Q: What are the target and the starting binder?

A: The target is the enamine deaminase RidA from Pseudomonadota: MKKEVVHTSKAAVTGAPLSQAIKLGNLVFCSGCSPRDPKQGNKVVEGGFREQCTQAMENLKAVLEAAGSGFPHCLKATCYIVNIDENLPILNEIWVTYFGKDLPARTALGVLKLRENYMLEVEATAYVP

The binder is a 63-residue miniprotein: MAEKRREIVRLDDGDPSILVDLDEDDVDDPEVEREIEAILARLSPEARAEAERKLAEAFRRLR

This is the structural model for those sequences.
């Protein structure tokens, strides 16, 4: 099997040394998606956790779709959350609007700090149906 | 019927291949052009020439 690099301008693009996702066969391994807005110069969105979470999920959506996958095909997701006690309920509210009934396996953990003023990052592993 | 048309372009220069996702909004976008050039700059001359043909064809279909 030969791995493939996924690139899309529909998700945030940074100068960090990473690929947005790697495909191997029908498996998709996504980098942590940040709250940067690809339509606003890849800047972190203004606002609080709700705005940042929505943008991170939109970036994940774009990367998954570029790989030929989507939220119904996510297997595992990991959420890194600043101030998790306050923000996990907001994440859960937004999460179900994207995953609906097709919930992936999930780890959510609190972290002291992420890059810049990120309040979350979300990574996923998925498959191509 | 309001869905944007899209193209997935496979660029091959050994391992790994690169899948570039494009849609109608990417046509003539300077930021997308810079991103694509960064990808092309890493390819061998032969792979770059083929990638440029594939990308031009994809952009033509998106116009």
């Amino acid at each position: 099997m030969k791995k493939e690099v996924v690139h899309t301008s529909k998700a945030a693009v940074t100068g960090a040394p990473l690929s947005q996702a790697i495909k191997l066969g029908n498996l998709v391994f996504c980098s942590g998606c940040s709250p940067r807005d690809p339509k606003q110069g890849n800047k972190v969105v203004e606002g609080g956790f709700r705005e940042q979470c929505t943008q991170a999920m939109e970036n994940l959506k774009a990367v998954l779709e570029a790989a030929g996958s989507g939220f119904p095909h996510c297997l595992k997701a990991t959420c890194y959350i600043v101030n998790i006690d306050e923000n996990l309920p907001i994440l859960n509210e937004i999460w179900v609007t994207y995953f609906g009934k097709d919930l992936p396996a999930r780890t959510a953990l609190g972290v002291l700090k992420l890059r810049e003023n990120y309040m979350l990052e979300v990574e996923a592993t998925a498959y191509v149906p | 019927m309001a869905e944007k048309r899209r193209e997935i372009v496979r660029l091959d220069d050994g391992d790994p291949s690169i899948l570039v996702d494009l849609d109608e909004d990417d046509v003539d976008d300077p930021e997308v052009e810079r991103e694509i050039e960064a990808i092309l700059a890493r390819l061998s001359p032969e792979a770059r020439a083929e990638a440029e043909r594939k990308l031009a064809e994809a952009f033509r279909r998106l116009r």

Q: Where do they meet?

A: The binder's second strand pairs with a target strand through backbone hydrogen bonds to Val5 and His7. The binder's first helix also rests on target His7, and acidic binder residues reach target Lys10. All structures and effects here are computed, and none is confirmed by experiment.

Q: Taking the best design so far as the template, is L19I a predicted upgrade? Binder Leu19, in the pairing strand, lies against target Glu4 and Lys23.

A: No, it's a predicted downgrade. Ile19 keeps the backbone pairing and touches Glu4 but not Lys23, and binder Asp15 leaves target Lys2. Branching next to the backbone may fit this spot poorly.

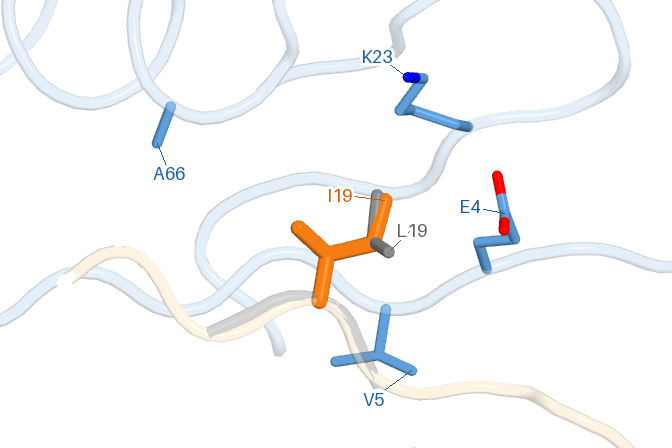
L19I near target Glu4, Val5, Lys23 and Ala66, with the old side chain gray, the new one orange and target residues blue. These views use one predicted model apiece and draw its polar contacts as dashes; a bond that most other predictions lack is treated as absent in the text.

Q: Consider E3R, I18A and E35Q together. Binder Glu3 has no lasting contact, Ile18 rests on target Val5, and Glu35 hydrogen-bonds to target His7 and touches Val13. Is the mutant predicted to be stronger or weaker?

A: Much weaker, with no reliable pose predicted. Trimming Ile18 could remove hydrophobic cover from Val5, but the effects cannot be separated.

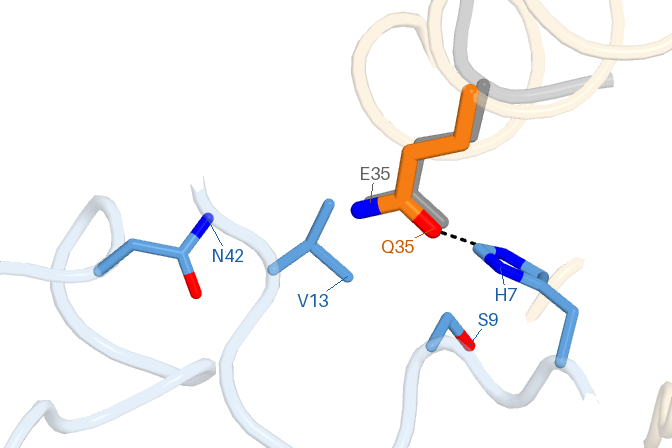
E35Q with target His7, Ser9, Val13 and Asn42.

Q: Does E35Q alone, at that helix position facing target His7 and Val13, bring stronger predicted binding?

A: Yes, stronger binding is predicted, and this becomes the template. Gln35 keeps the same contacts, so they don't explain the gain, though a neutral amide may be easier to bury than a carboxylate. The previous loss therefore probably involves E3R or I18A.

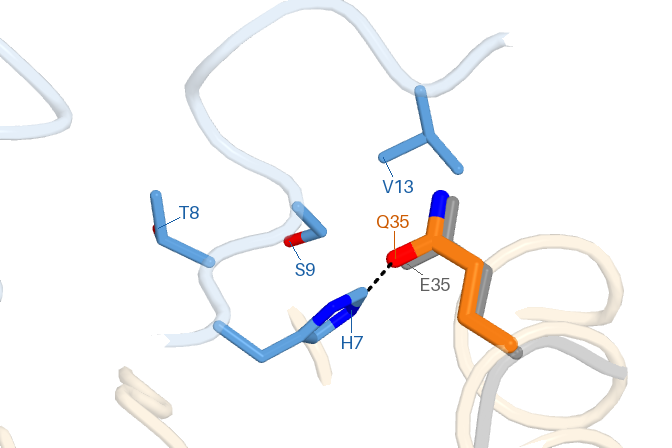
E35Q with target His7, Thr8, Ser9 and Val13.

Q: Is the combination of R10Q, L19M and D26E an upgrade? Binder Arg10 forms a salt bridge with target Glu4, Leu19 touches Glu4 and Lys23, and Asp26 bonds to target Ser9 and Lys10.

A: No, it's a large predicted downgrade, with no dependable placement. Glutamine cannot form Arg10's salt bridge, which may contribute, but no substitution is isolated.

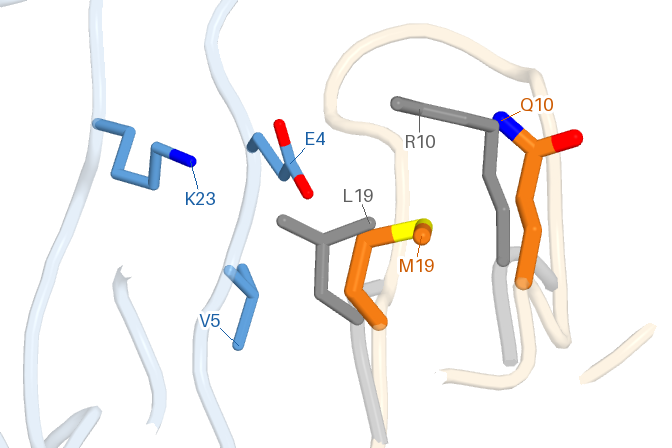
L19M and R10Q with target Glu4, Val5 and Lys23.

Q: Binder Pro16 starts the pairing strand, against target Lys3 and Val5. Does P16E make a stronger or a weaker binder?

A: A stronger one, by prediction, and it becomes the template. Glu16 gives up Val5 but forms a salt bridge with Lys3. Binder Asp12 gains one with target Lys2, although Arg10 also nears that like charge. The benefit may come from removing proline, whose ring restricts the backbone of a strand.

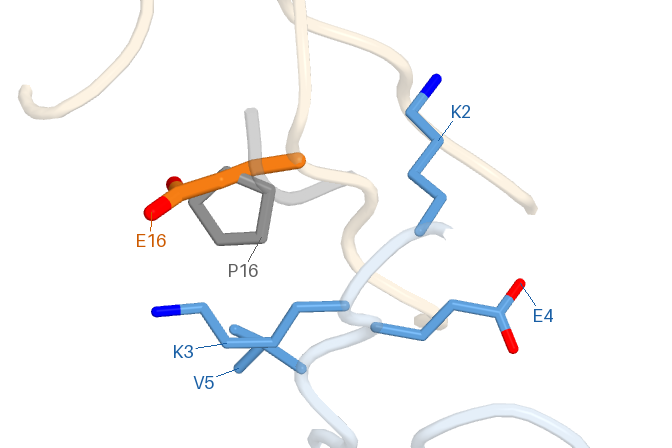
P16E with target Lys2, Lys3, Glu4 and Val5.

Q: Does E16K, reversing the charge paired with target Lys3, strengthen binding?

A: No, predicted binding matches the template, which keeps Glu16. Lys16 only grazes target Lys2 and Lys3, and binder Ser17 loses touch with target Glu4. The salt bridge looks dispensable, which supports proline's removal as the source of the earlier gain.

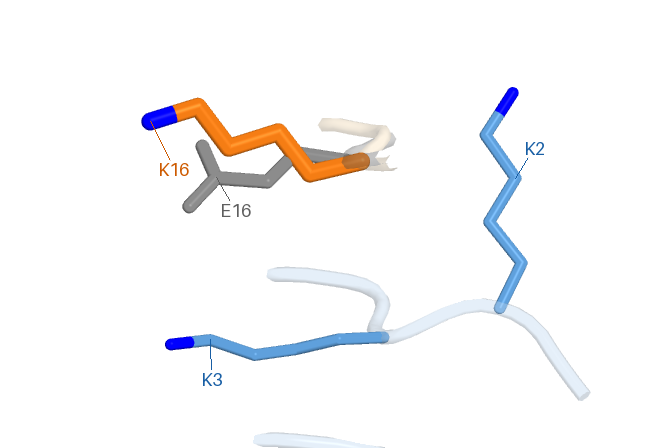
E16K with target Lys2 and Lys3.

Q: Binder Asp15, in a loop, now just brushes target Lys2 and Lys3. Is D15N an upgrade?

A: No, it's a predicted sideways move. Asn15 skims Lys2, and binder Arg6 loses a hydrogen bond to the backbone of target Glu65. Such a peripheral charge probably contributes little.

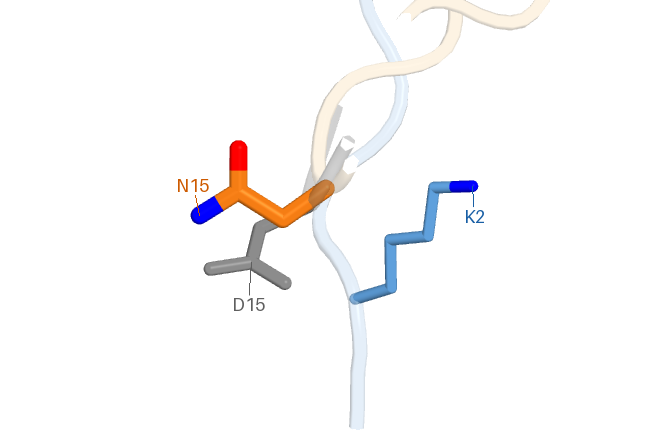
D15N with target Lys2.

Q: Is D15E, a longer acid beside the same lysines, stronger or weaker?

A: Neither; it's predicted to bind equivalently, so Asp15 stays. Glu15 still hardly meets them, suggesting that extra reach offers little here.

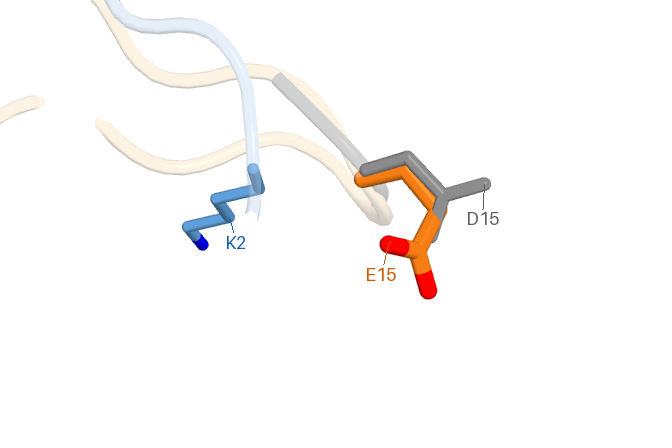
D15E with target Lys2.

Q: Do E16W, E24G and I39L together bring stronger binding? Binder Glu16 pairs with target Lys3, Glu24 sits in a loop without a steady contact, and Ile39 leans on target His7 from the helix.

A: Yes, the prediction is stronger binding, and all three enter the template. Trp16 lies against Lys3 and Val5, Gly24 stays clear of the target, and Leu39 still meets His7. Binder Ser17 loses its Glu4 contact. The broad indole may cover nonpolar surface well, and leucine generally suits helices, but neither can be credited alone.

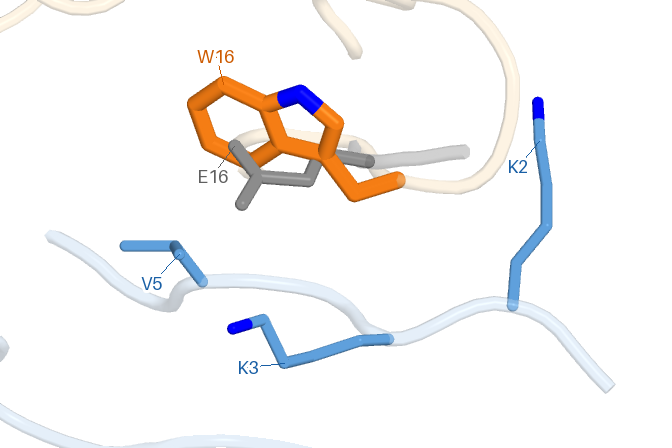
E16W with target Lys2, Lys3 and Val5.

Q: Is a mutant with D12A, L19Y and D23E an upgrade? Binder Asp12 and Asp23 form salt bridges with target Lys2 and Lys10, respectively, and Leu19 touches Glu4 and Lys23.

A: No, it's a steep predicted downgrade, and no trustworthy pose emerges. A crowding ring at position 19 or disturbed charge pairs could be responsible.

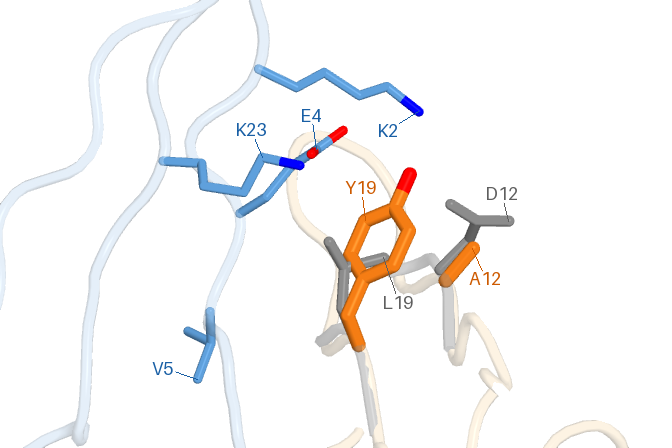
L19Y and D12A with target Lys2, Glu4, Val5 and Lys23.

Q: What about L19F alone, at that spot beside target Glu4 and Lys23: stronger or weaker?

A: Far weaker in the prediction. Phe19 keeps the backbone pairing and touches Glu4, but loses Lys23, and binder Arg10 loses its salt bridge with Glu4. The rigid ring probably crowds that pair, as tyrosine might too.

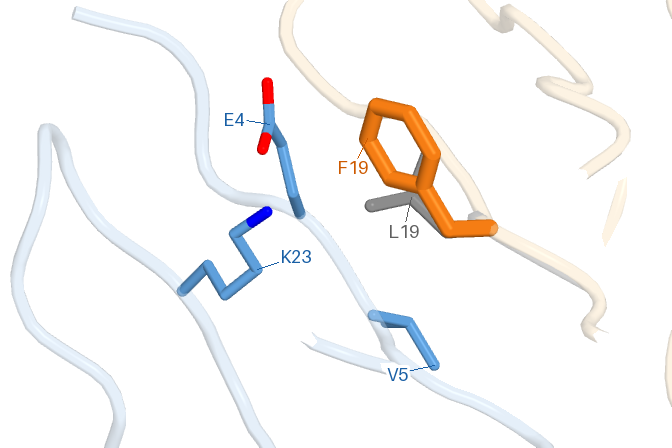
L19F with target Glu4, Val5 and Lys23.

Q: Do R10E, D21S and D26S strengthen binding? Binder Arg10 pairs with target Glu4 near Lys2, Asp21 hydrogen-bonds to target Thr8 and touches Ala66, and Asp26 bonds to Ser9 and Lys10.

A: No, predicted binding weakens. Glu10 pairs with Lys2 but faces the like charge of Glu4. Ser21 keeps its backbone bond to target His7 and touches Ala66, yet loses Thr8. Ser26 only grazes Ser9, while binder Asp25 takes up Lys10. The new salt bridges apparently don't make up for the lost polar contacts.

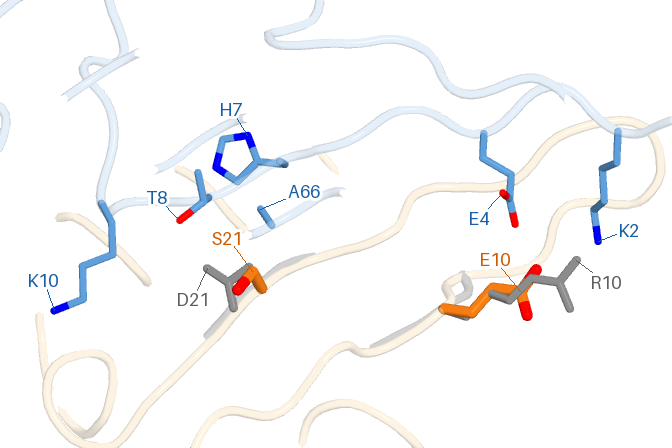
D21S and R10E with target Lys2, Glu4, His7, Thr8, Lys10 and Ala66.

Q: Are D23A, D26P and R42P an upgrade together? Both binder aspartates pair with target Lys10, and Asp26 also bonds to Ser9. Binder Arg42, in the helix, rests on target Val5 and hydrogen-bonds to target Ser19.

A: No, they're a major predicted downgrade, leaving the pose uncertain. Lys10 is deprived of its acidic partners and proline may break the helix; either could account for it.

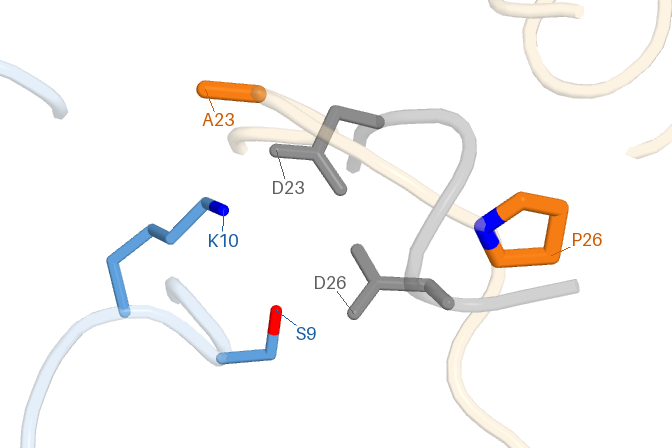
D23A and D26P with target Ser9 and Lys10.

Q: Is a mutant with W16Q, D21F and R42L stronger or weaker? Binder Trp16 covers target Lys3 and Val5, Asp21 bonds to Thr8, and Arg42 meets Val5 and Ser19.

A: It's predicted to be much weaker. Gln16 scarcely reaches Lys3, and Leu42 has no steady contact. Phe21 touches target Thr8, Lys10 and Ala66 but cannot hydrogen-bond to Thr8. Binder Ser17 regains Glu4 but loses a backbone bond to Lys3. Uncovering Val5 and losing hydrogen bonds may both matter.

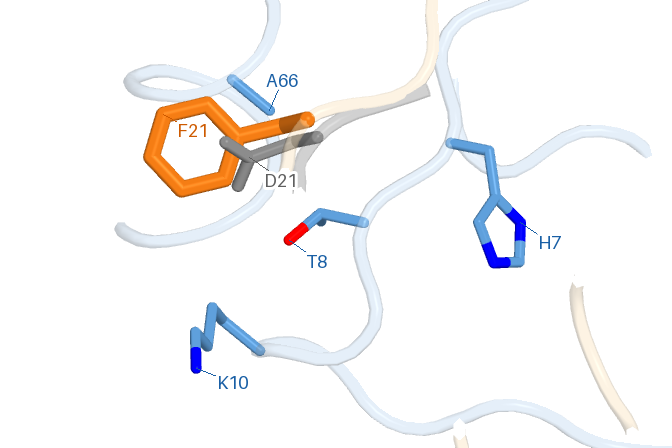
D21F with target His7, Thr8, Lys10 and Ala66.

Q: Do V20G, D21H and V32A bring stronger binding? Binder Val20 and Val32 lightly touch target His7 and Ser9, respectively, and Asp21 bonds to His7 and Thr8.

A: No, predicted binding weakens sharply, without a credible pose. Glycine may loosen the pairing strand, and histidine may be a poor stand-in for Asp21, but the cause is unresolved.

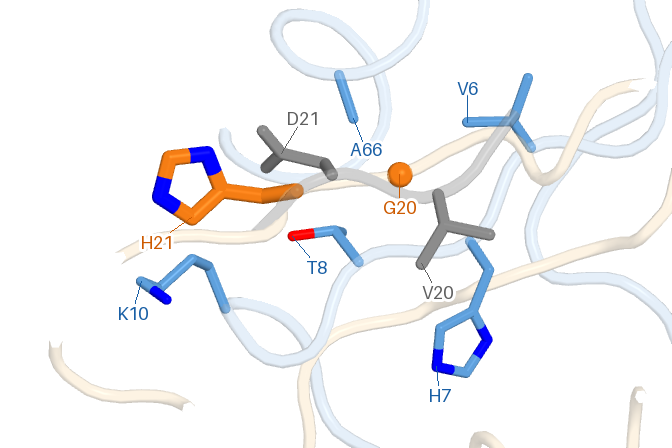
D21H and V20G laid onto the template's pose, with target Val6, His7, Thr8, Lys10 and Ala66.

Q: Is L19A an upgrade, shortening the side chain that meets target Glu4 and Lys23?

A: No, it's a sideways move in the prediction, and Leu19 stays. Ala19 keeps the backbone pairing and Glu4, and binder Ser17 gains a hydrogen bond to Glu4. Alanine loses Lys23 just as isoleucine and phenylalanine do, so their penalties more likely reflect awkward shape than that missing contact.

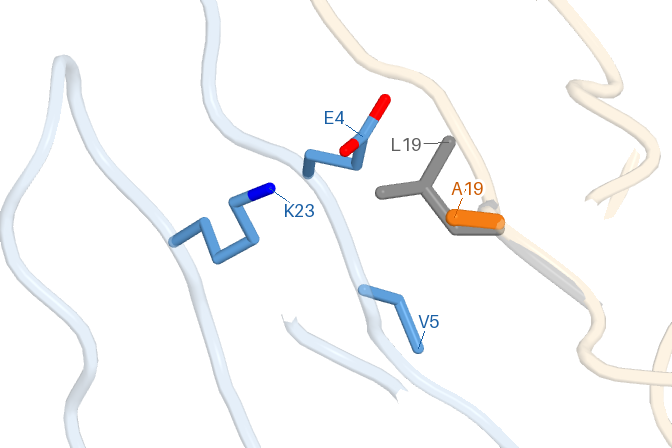
L19A with target Glu4, Val5 and Lys23.

Q: Is R42K stronger or weaker, given binder Arg42's contacts with target Val5 and Ser19?

A: Neither; predicted binding is equivalent, and Arg42 stays. Lys42 makes no lasting contact, so the arginine's contacts seem to add little.

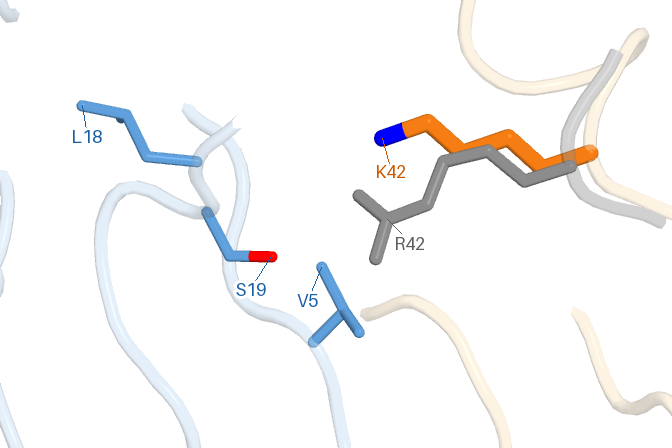
R42K with target Val5, Leu18 and Ser19.

Q: Which design is best overall?

A: The one carrying P16W, E24G, E35Q and I39L. It has a confidently modelled interface and is predicted to bind far better than the start: MAEKRREIVRLDDGDWSILVDLDGDDVDDPEVERQIEALLARLSPEARAEAERKLAEAFRRLR

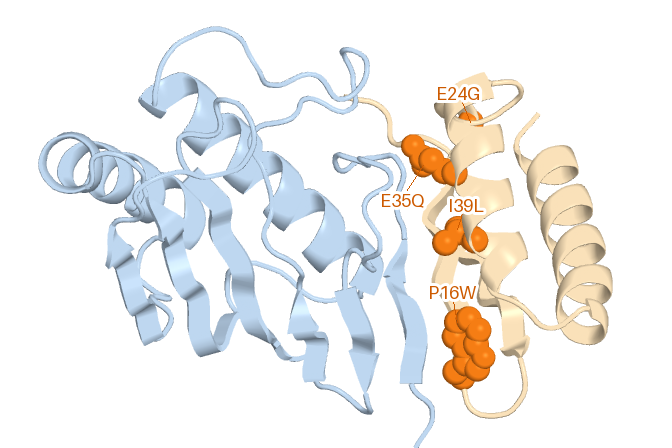
The final complex, with the target pale blue, the binder pale orange and side chains that differ from the start as orange spheres.

Q: What does this target want from a binder?

A: The predictions favor a strand, binder residues 16 to 21, whose backbone pairs with target Lys3, Val5 and His7. Position 16 does better without proline, and the best design places Trp16 and Ile18 over target Val5. Position 19 accepts leucine or alanine, while isoleucine and especially phenylalanine are disfavored. In the helix, Gln35 is preferred to glutamate against target His7, with Leu39 alongside.

The best design also keeps binder Arg10 at target Glu4, Asp12 at Lys2, Asp21 at Thr8, and Asp23 and Asp26 at Lys10. Mutants disturbing these fare worse, though always with several substitutions at once. Similar grouped evidence argues against glycine in the pairing strand and proline in the helix. Position 15 tolerates asparagine or glutamate, and position 42 tolerates lysine, with no predicted gain.